# Single edits to a minibinder against a Parabacteroides RelE/ParE family toxin

The target was a type II toxin-antitoxin system RelE/ParE family toxin from Parabacteroides.

Target sequence: MNYNLVITPKAQQAIDKTCDKVLNAWGTKCYNNLIDELEHCFKIIQCYPLAFQESIHYPGIRQCVVTPLNIIYYMIEGNDIVILAFEDTRMNPDKITF

Starting binder sequence: DKEEKEKISRLFSQYLKEEPNEYEGTSQFAFVILILEGDKEEAKKEKKYMEKKGIKISKEEAIKILKEFQKELPELKKNAEKRLEEILNE

Here is the predicted structure of the unmutated complex.
């Protein structure tokens, strides 16, 4: 059974901002690589939403390393996977707002 | 289905605790799960993704992960090593 993927406006804005930064600073090859990694991660989450660990800081919220530099936070709500945040892997988890 | 996914989740968490690179570990783990489930076409797609990203898994490492899963998910064991070898040799 595959879940519906829902991206919150905040998470989408963070993804778009990072994609724009990568495109402007590093070019289309790096941008396409990031898009590819996002799509790969979303596919895995939709297939195996329970495979990724829960955040120790935010019970019920799970995290997935998408690139060496980025983490997605998501939750499962009924038949939906809700992408809540897209953050730098070095960010302090205590500072994340959803 | 639920019990299976919970077992997969537990094994994944254990694997990532021991894997120094969570980014690579995610793809390596997904590849082995797809082989165990017998989804040969999806396992090949995952292998191609890994090759594109420079993510490698040796046959020995893949068999090691496979055997840990077979202990928890014995119903998925048949022909998994053969599927692994076929995909890795292509």
């Amino acid at each position: 059974m595959n879940y519906n993927l829902v991206i919150t406006p905040k998470a989408q804005q963070a993804i778009d901002k990072t994609c724009d930064k990568v495109l402007n600073a590093w070019g289309t090859k790096c941008y396409n690589n990031l898009i590819d990694e996002l799509e790969h991660c979303f596919k895995i989450i939709q297939c195996y939403p329970l495979a990724f660990q829960e955040s120790i800081h935010y019970p019920g919220i799970r995290q997935c390393v998408v690139t060496p530099l980025n983490i997605i936070y998501y939750m499962i709500e009924g038949n939906d996977i809700v992408i809540l945040a897209f953050e730098d892997t070095r960010m302090n988890p205590d500072k994340i707002t959803f | 289905d639920k019990e299976e996914k919970e077992k997969i989740s537990r094994l994944f968490s254990q694997y990532l605790k021991e894997e120094p690179n969570e980014y690579e570990g995610t793809s390596q783990f997904a590849f082995v799960i797809l082989i165990l489930e017998g989804d040969k076409e999806e396992a090949k797609k995952e292998k191609k993704y890994m090759e594109k990203k420079g993510i490698k898994i040796s046959k020995e490492e893949a068999i090691k992960i496979l055997k840990e899963f077979q202990k928890e998910l014995p119903e998925l064991k048949k022909n998994a090593e053969k599927r692994l070898e076929e995909i890795l040799n292509e």

All structures and binding effects described here were computed, and none was measured in a laboratory.

## Binder helix 2 and target H40

The first round made S27E in helix 2 of the starting design, where serine only grazed target H40. The predicted result was a loss of binding, and the edit was dropped. The glutamate hydrogen-bonded to target H40 and lay against it, while binder E46 lost its own packing there. The new contact may have come at the expense of existing ones.

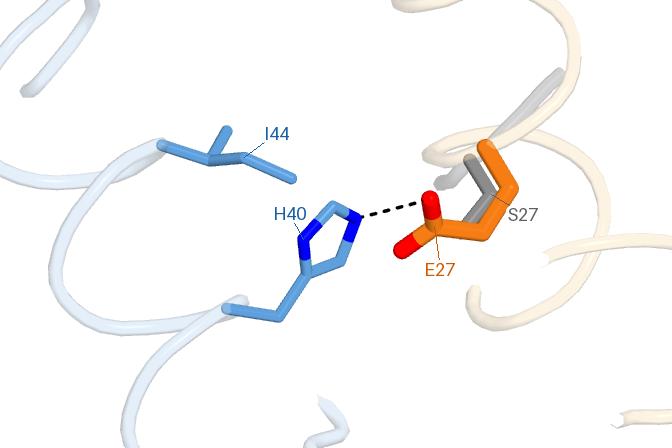
S27E beside target H40 and I44, with the old side chain in gray, the new one in orange and target residues in blue. These views use one predicted model apiece and draw its polar contacts as dashes; the description keeps to bonds found in a majority of the models.

Round 2 tried L34V at a helix 2 leucine with no stable target contact. In the prediction, it seemed to hurt binding, so leucine stayed. Valine did not reach the target either, but other contacts shifted, and binder E42 lost its salt bridge to target K43. The smaller, β-branched residue may have supported the binder's helices less well.

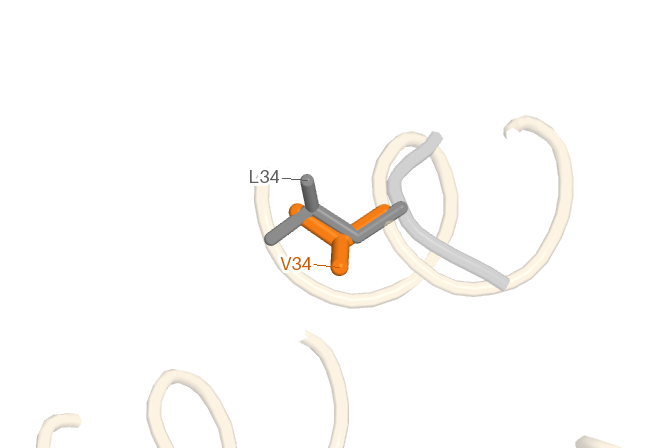
L34V, with the old binder overlaid on the new pose and no target residue near enough to draw.

## The contacts with target V65, D36 and H40

Round 3 introduced E22N in helix 2, replacing a glutamate that rested against target V65. The model suggested lower affinity than before, and the edit was discarded. Asparagine made no lasting contact, and neighboring binder Y23 stopped packing against target E37. A short polar side chain probably offered target V65 less nonpolar surface than glutamate's methylene groups had.

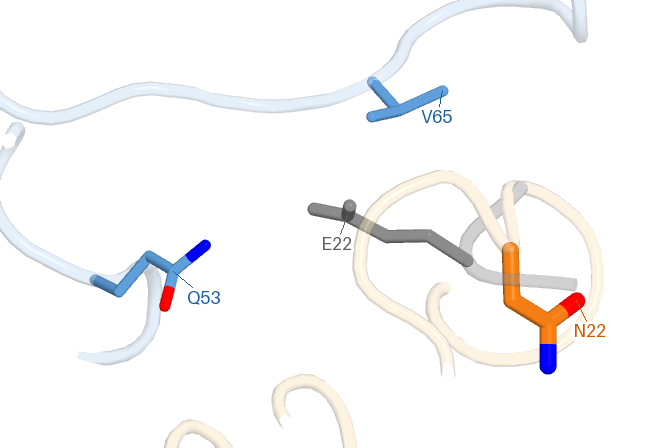
E22N with target Q53 and V65.

Round 4 changed the same glutamate beside target V65 with E22V. This binder was expected to bind about as tightly as the working design, which was retained. Valine preserved the contact, suggesting that nonpolar packing mattered more here than negative charge.

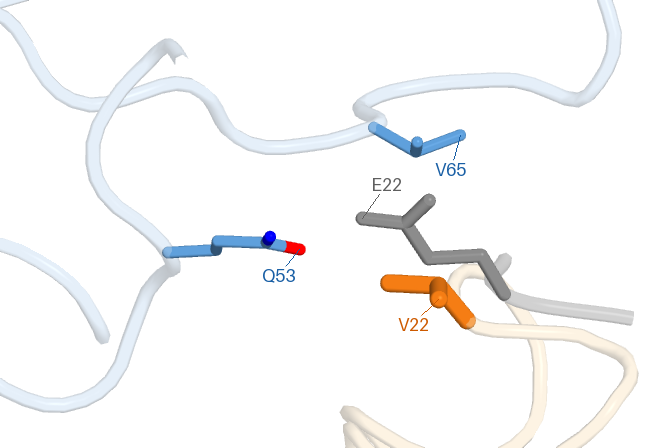
E22V with target Q53 and V65.

In round 5, Y49K replaced a helix 3 tyrosine that lay against target D36 and H40. The computed outcome was a loss, and tyrosine was kept. Lysine found no stable partner, and the salt bridges from binder E42 to target K43 and from binder K52 to target D36 disappeared. The broad aromatic ring probably seated this helix in a way a flexible chain could not.

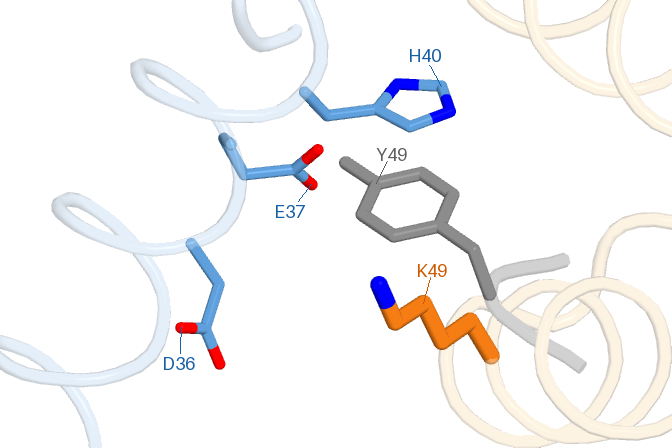
Y49K with target D36, E37 and H40.

Round 6 tested E22Y, putting an aromatic ring where glutamate met target V65. The edit appeared to weaken predicted binding and was set aside. Tyrosine still touched target V65, so that contact alone was not sufficient. Binder Y49 lost its packing against target D36, perhaps because the bulky ring at position 22 shifted the fit.

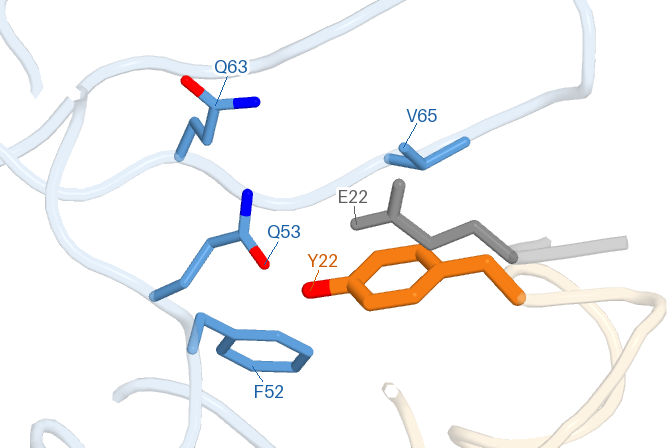
E22Y with target F52, Q53, Q63 and V65.

## The target surface from K43 to A51

Round 7 made E37T in binder helix 2, removing a glutamate that hydrogen-bonded to target Y48. The model left affinity about where it was, and the working design did not change. Threonine made no replacement contact, which suggested that the hydrogen bond contributed little.

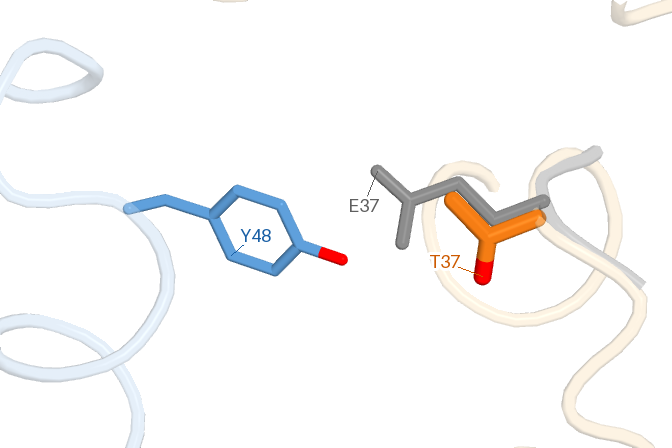
Binder edit E37T with target Y48.

Round 8 introduced S9Q in helix 1, where serine sat against target L50 and A51. The edited binder was predicted to bind more tightly and became the working design. Glutamine packed against target Y48 and L50 and hydrogen-bonded to the backbone of the latter. Binder K5 also gained a hydrogen bond to the backbone of target C47, and binder S13 met target A51. The longer side chain, with its terminal amide, probably anchored helix 1 along this target loop.

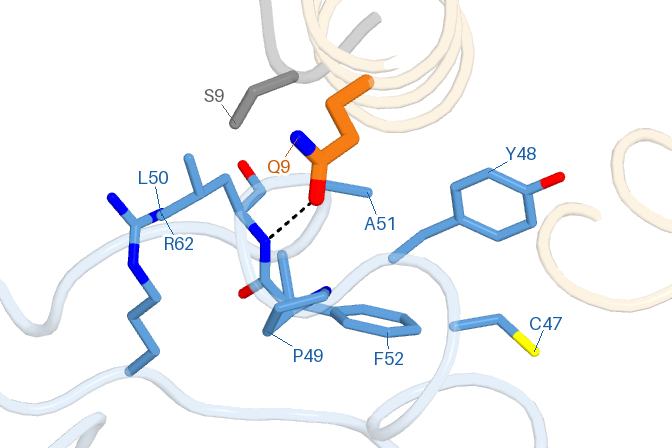
S9Q with target C47, Y48, P49, L50, A51, F52 and R62.

With Q9 in place, round 9 tried L34M at the helix 2 leucine that lacked a steady target partner. The prediction was essentially no change, and leucine remained. Methionine brushed target K43 and I44, while binder Y49 and K53 lost packing against target D36 and E37, respectively. Such marginal new contacts apparently brought no net benefit.

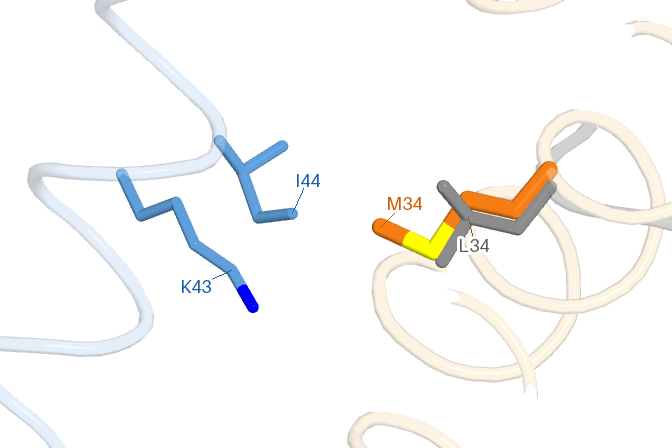
L34M with target K43 and I44.

## Target V65 and the helix bearing H40

Round 10 applied E22N to the Q9 design, whose glutamate still leaned on target V65. The edit seemed to hurt modelled binding severely and was rejected. Asparagine again failed to hold the contact, and binder Y49 came away from target D36. This was consistent with a poor match between a short polar residue and a nonpolar partner, although the contacts did not explain the larger penalty.

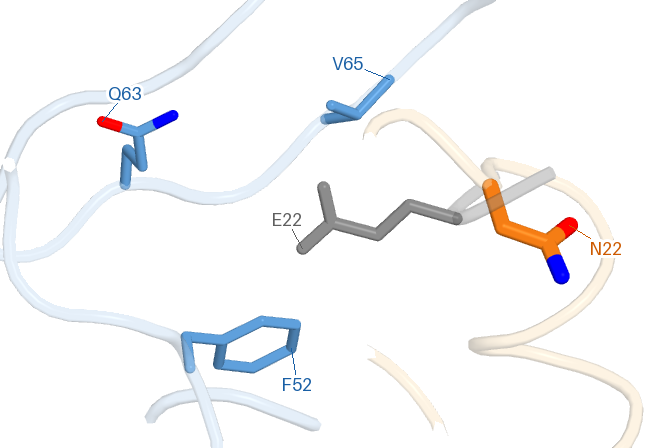
E22N with target F52, Q63 and V65.

Round 11 reversed a charge in helix 3 with E46R, at a glutamate that both packed against and hydrogen-bonded to target H40. The model suggested far lower affinity, and glutamate was retained. The binder could not be placed reliably, so no new contacts could be assigned. A long cationic side chain may have been a poor partner for target H40 and been repelled by nearby target K43.

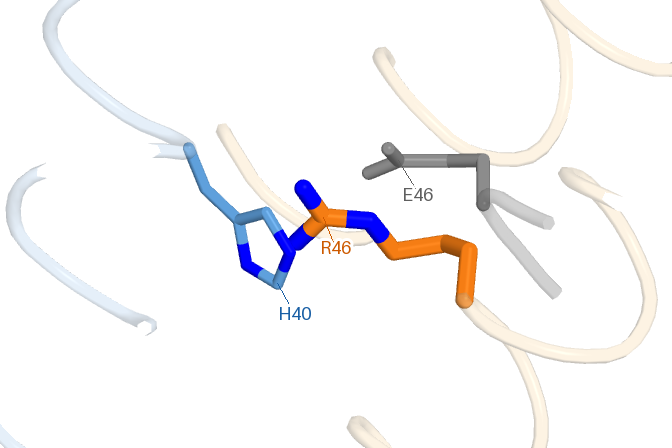
E46R with target H40.

In round 12, E22D shortened the side chain touching target V65 while keeping its charge. The binder was expected to bind far less tightly than the working design, and the edit was dropped. Aspartate had no stable contact, and binder Y23 lost both its hydrogen bond to target E37 and its packing against target V66 and T67. New polar contacts from binder S13 and E46 did not compensate. Packing at position 22 may therefore have helped to hold the adjacent tyrosine in place.

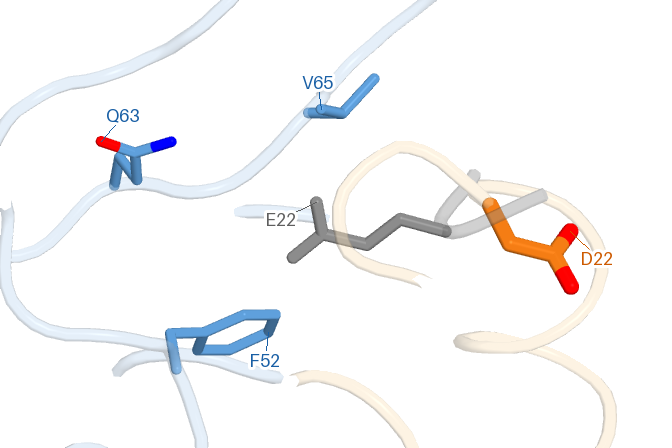
E22D with target F52, Q63 and V65.

Round 13 made Y49K in the Q9 design, removing the ring that covered target D36 and H40. The predicted effect was a loss, and tyrosine stayed. As before, lysine did not engage the target, and binder E42 and K52 lost their salt bridges. Binder T26 also left target I44. A new salt bridge from binder K53 to target E37 was not enough, supporting the inference that the ring steadied the surrounding interface.

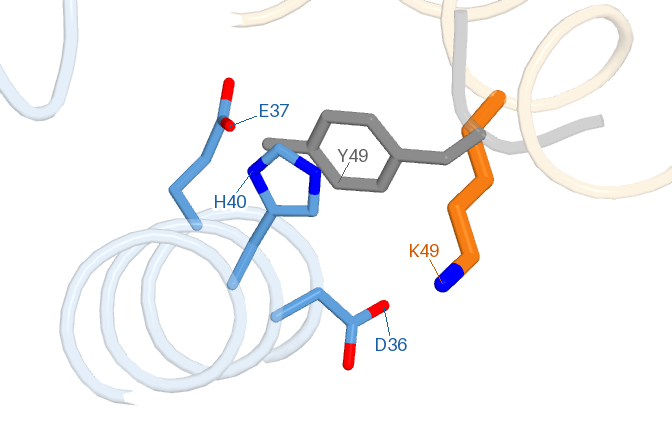
Y49K with target D36, E37 and H40.

## The binder's framework and the contacts with target Y48 and V65

Round 14 tested K77A in helix 5, at a lysine with no persistent target contact. In the prediction, it seemed to help binding, and it joined S9Q in the working design. Alanine made no target contact either, so the contacts did not explain the gain. Its strong preference for helices may have stabilized the binder's fold.

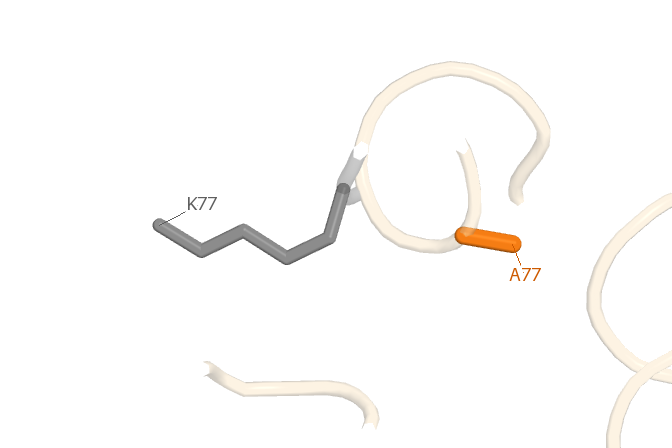
K77A, with no target residue near enough to draw.

Round 15 made I8L in helix 1, where isoleucine rested against target Y48. The model put affinity lower than before, and isoleucine was kept. Leucine touched the same residue, leaving no obvious cause in the contacts. Its different branching may have fitted the ring less closely.

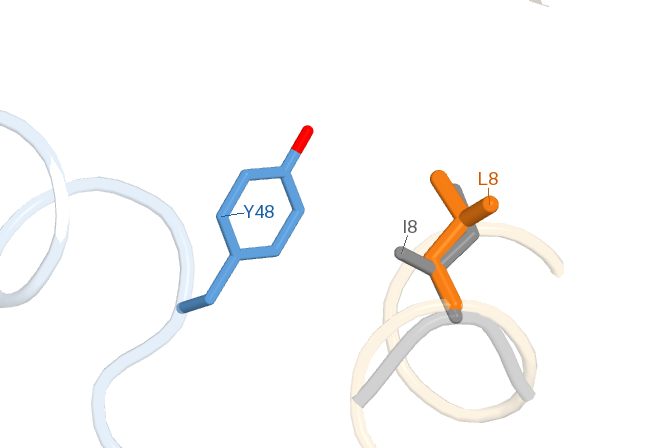
I8L with target Y48.

Round 16 introduced E22P at the glutamate next to target V65. The binder was predicted to bind about as tightly as the working design, and the edit was not adopted. Proline maintained the packing, as valine had, again suggesting that a compact nonpolar residue could stand in for glutamate.

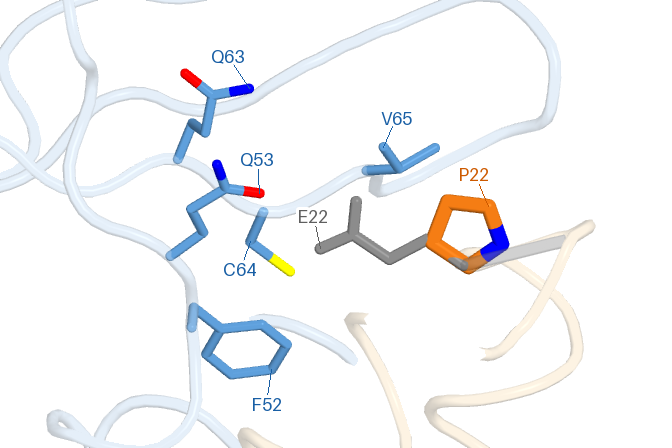
E22P with target F52, Q53, Q63, C64 and V65.

In round 17, I8M replaced the isoleucine against target Y48 with an unbranched side chain. The computed result was a loss, so isoleucine remained. Methionine made no steady contact with the target. Together with I8L, this suggested that the position depended on isoleucine's shape as well as its hydrophobicity.

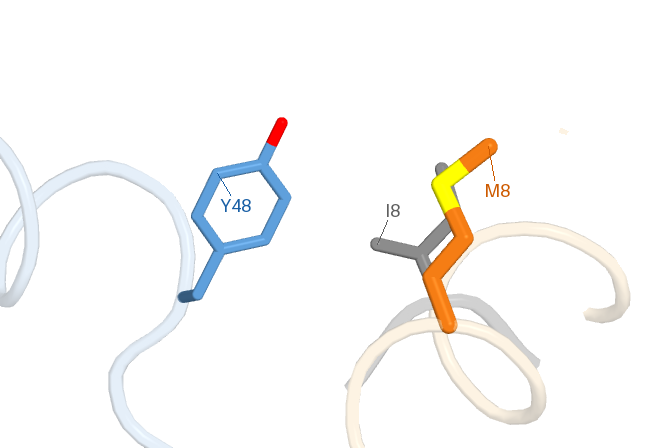
I8M with target Y48.

Round 18 tried I35V at a helix 2 isoleucine that had no stable target partner. The edit appeared neutral for predicted binding and was not carried forward. Valine also stayed out of the interface, and the fold apparently tolerated the smaller residue.

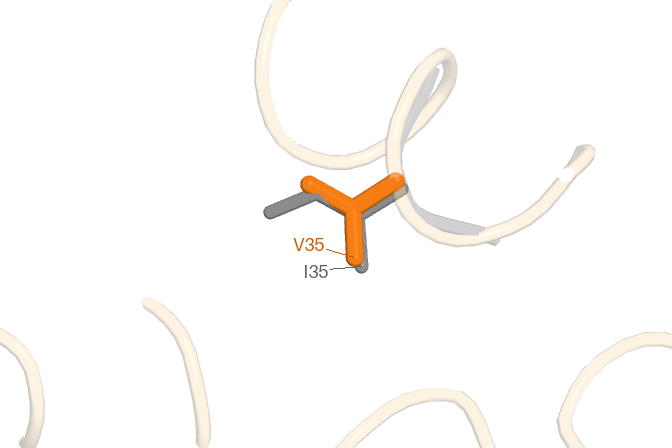
I35V, with no target residue near enough to draw.

## The interface as a whole

The best design carried S9Q and K77A. It was predicted to bind far better than the starting design, and its interface was modelled with confidence.

Final binder sequence: DKEEKEKIQRLFSQYLKEEPNEYEGTSQFAFVILILEGDKEEAKKEKKYMEKKGIKISKEEAIKILKEFQKELPELAKNAEKRLEEILNE

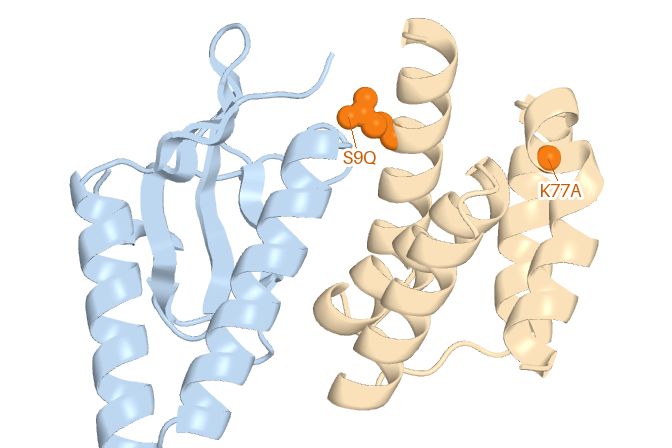
The final complex, with the target in pale blue, the binder in pale orange and the S9Q and K77A side chains as orange spheres.

The predictions favored a binder that engaged the target through helices 1, 2 and 3. In helix 1, they preferred isoleucine at position 8 against target Y48, and glutamine at position 9 to reach the backbone of target L50. Binder F12, L16, T26, A30 and I33 together covered the largely nonpolar surface of target I44, Y48, A51 and F52, although these binder positions were not varied.

In helix 2, position 22 needed a moderately sized side chain able to pack against target V65, with glutamate, valine and proline about equal. Beside it, the unedited binder Y23 spanned target E37, V66, T67 and P68. In helix 3, the predictions favored glutamate at position 46 and tyrosine at position 49 around target H40, flanked by salt bridges from binder E42 and K52 to target K43 and D36. Away from the interface, they preferred alanine to lysine at binder position 77.

The largest predicted penalties argued against asparagine or aspartate at binder position 22 and arginine at 46. The predictions also disfavored tyrosine at 22, lysine at 49, glutamate at 27, valine at 34, and leucine or methionine at 8.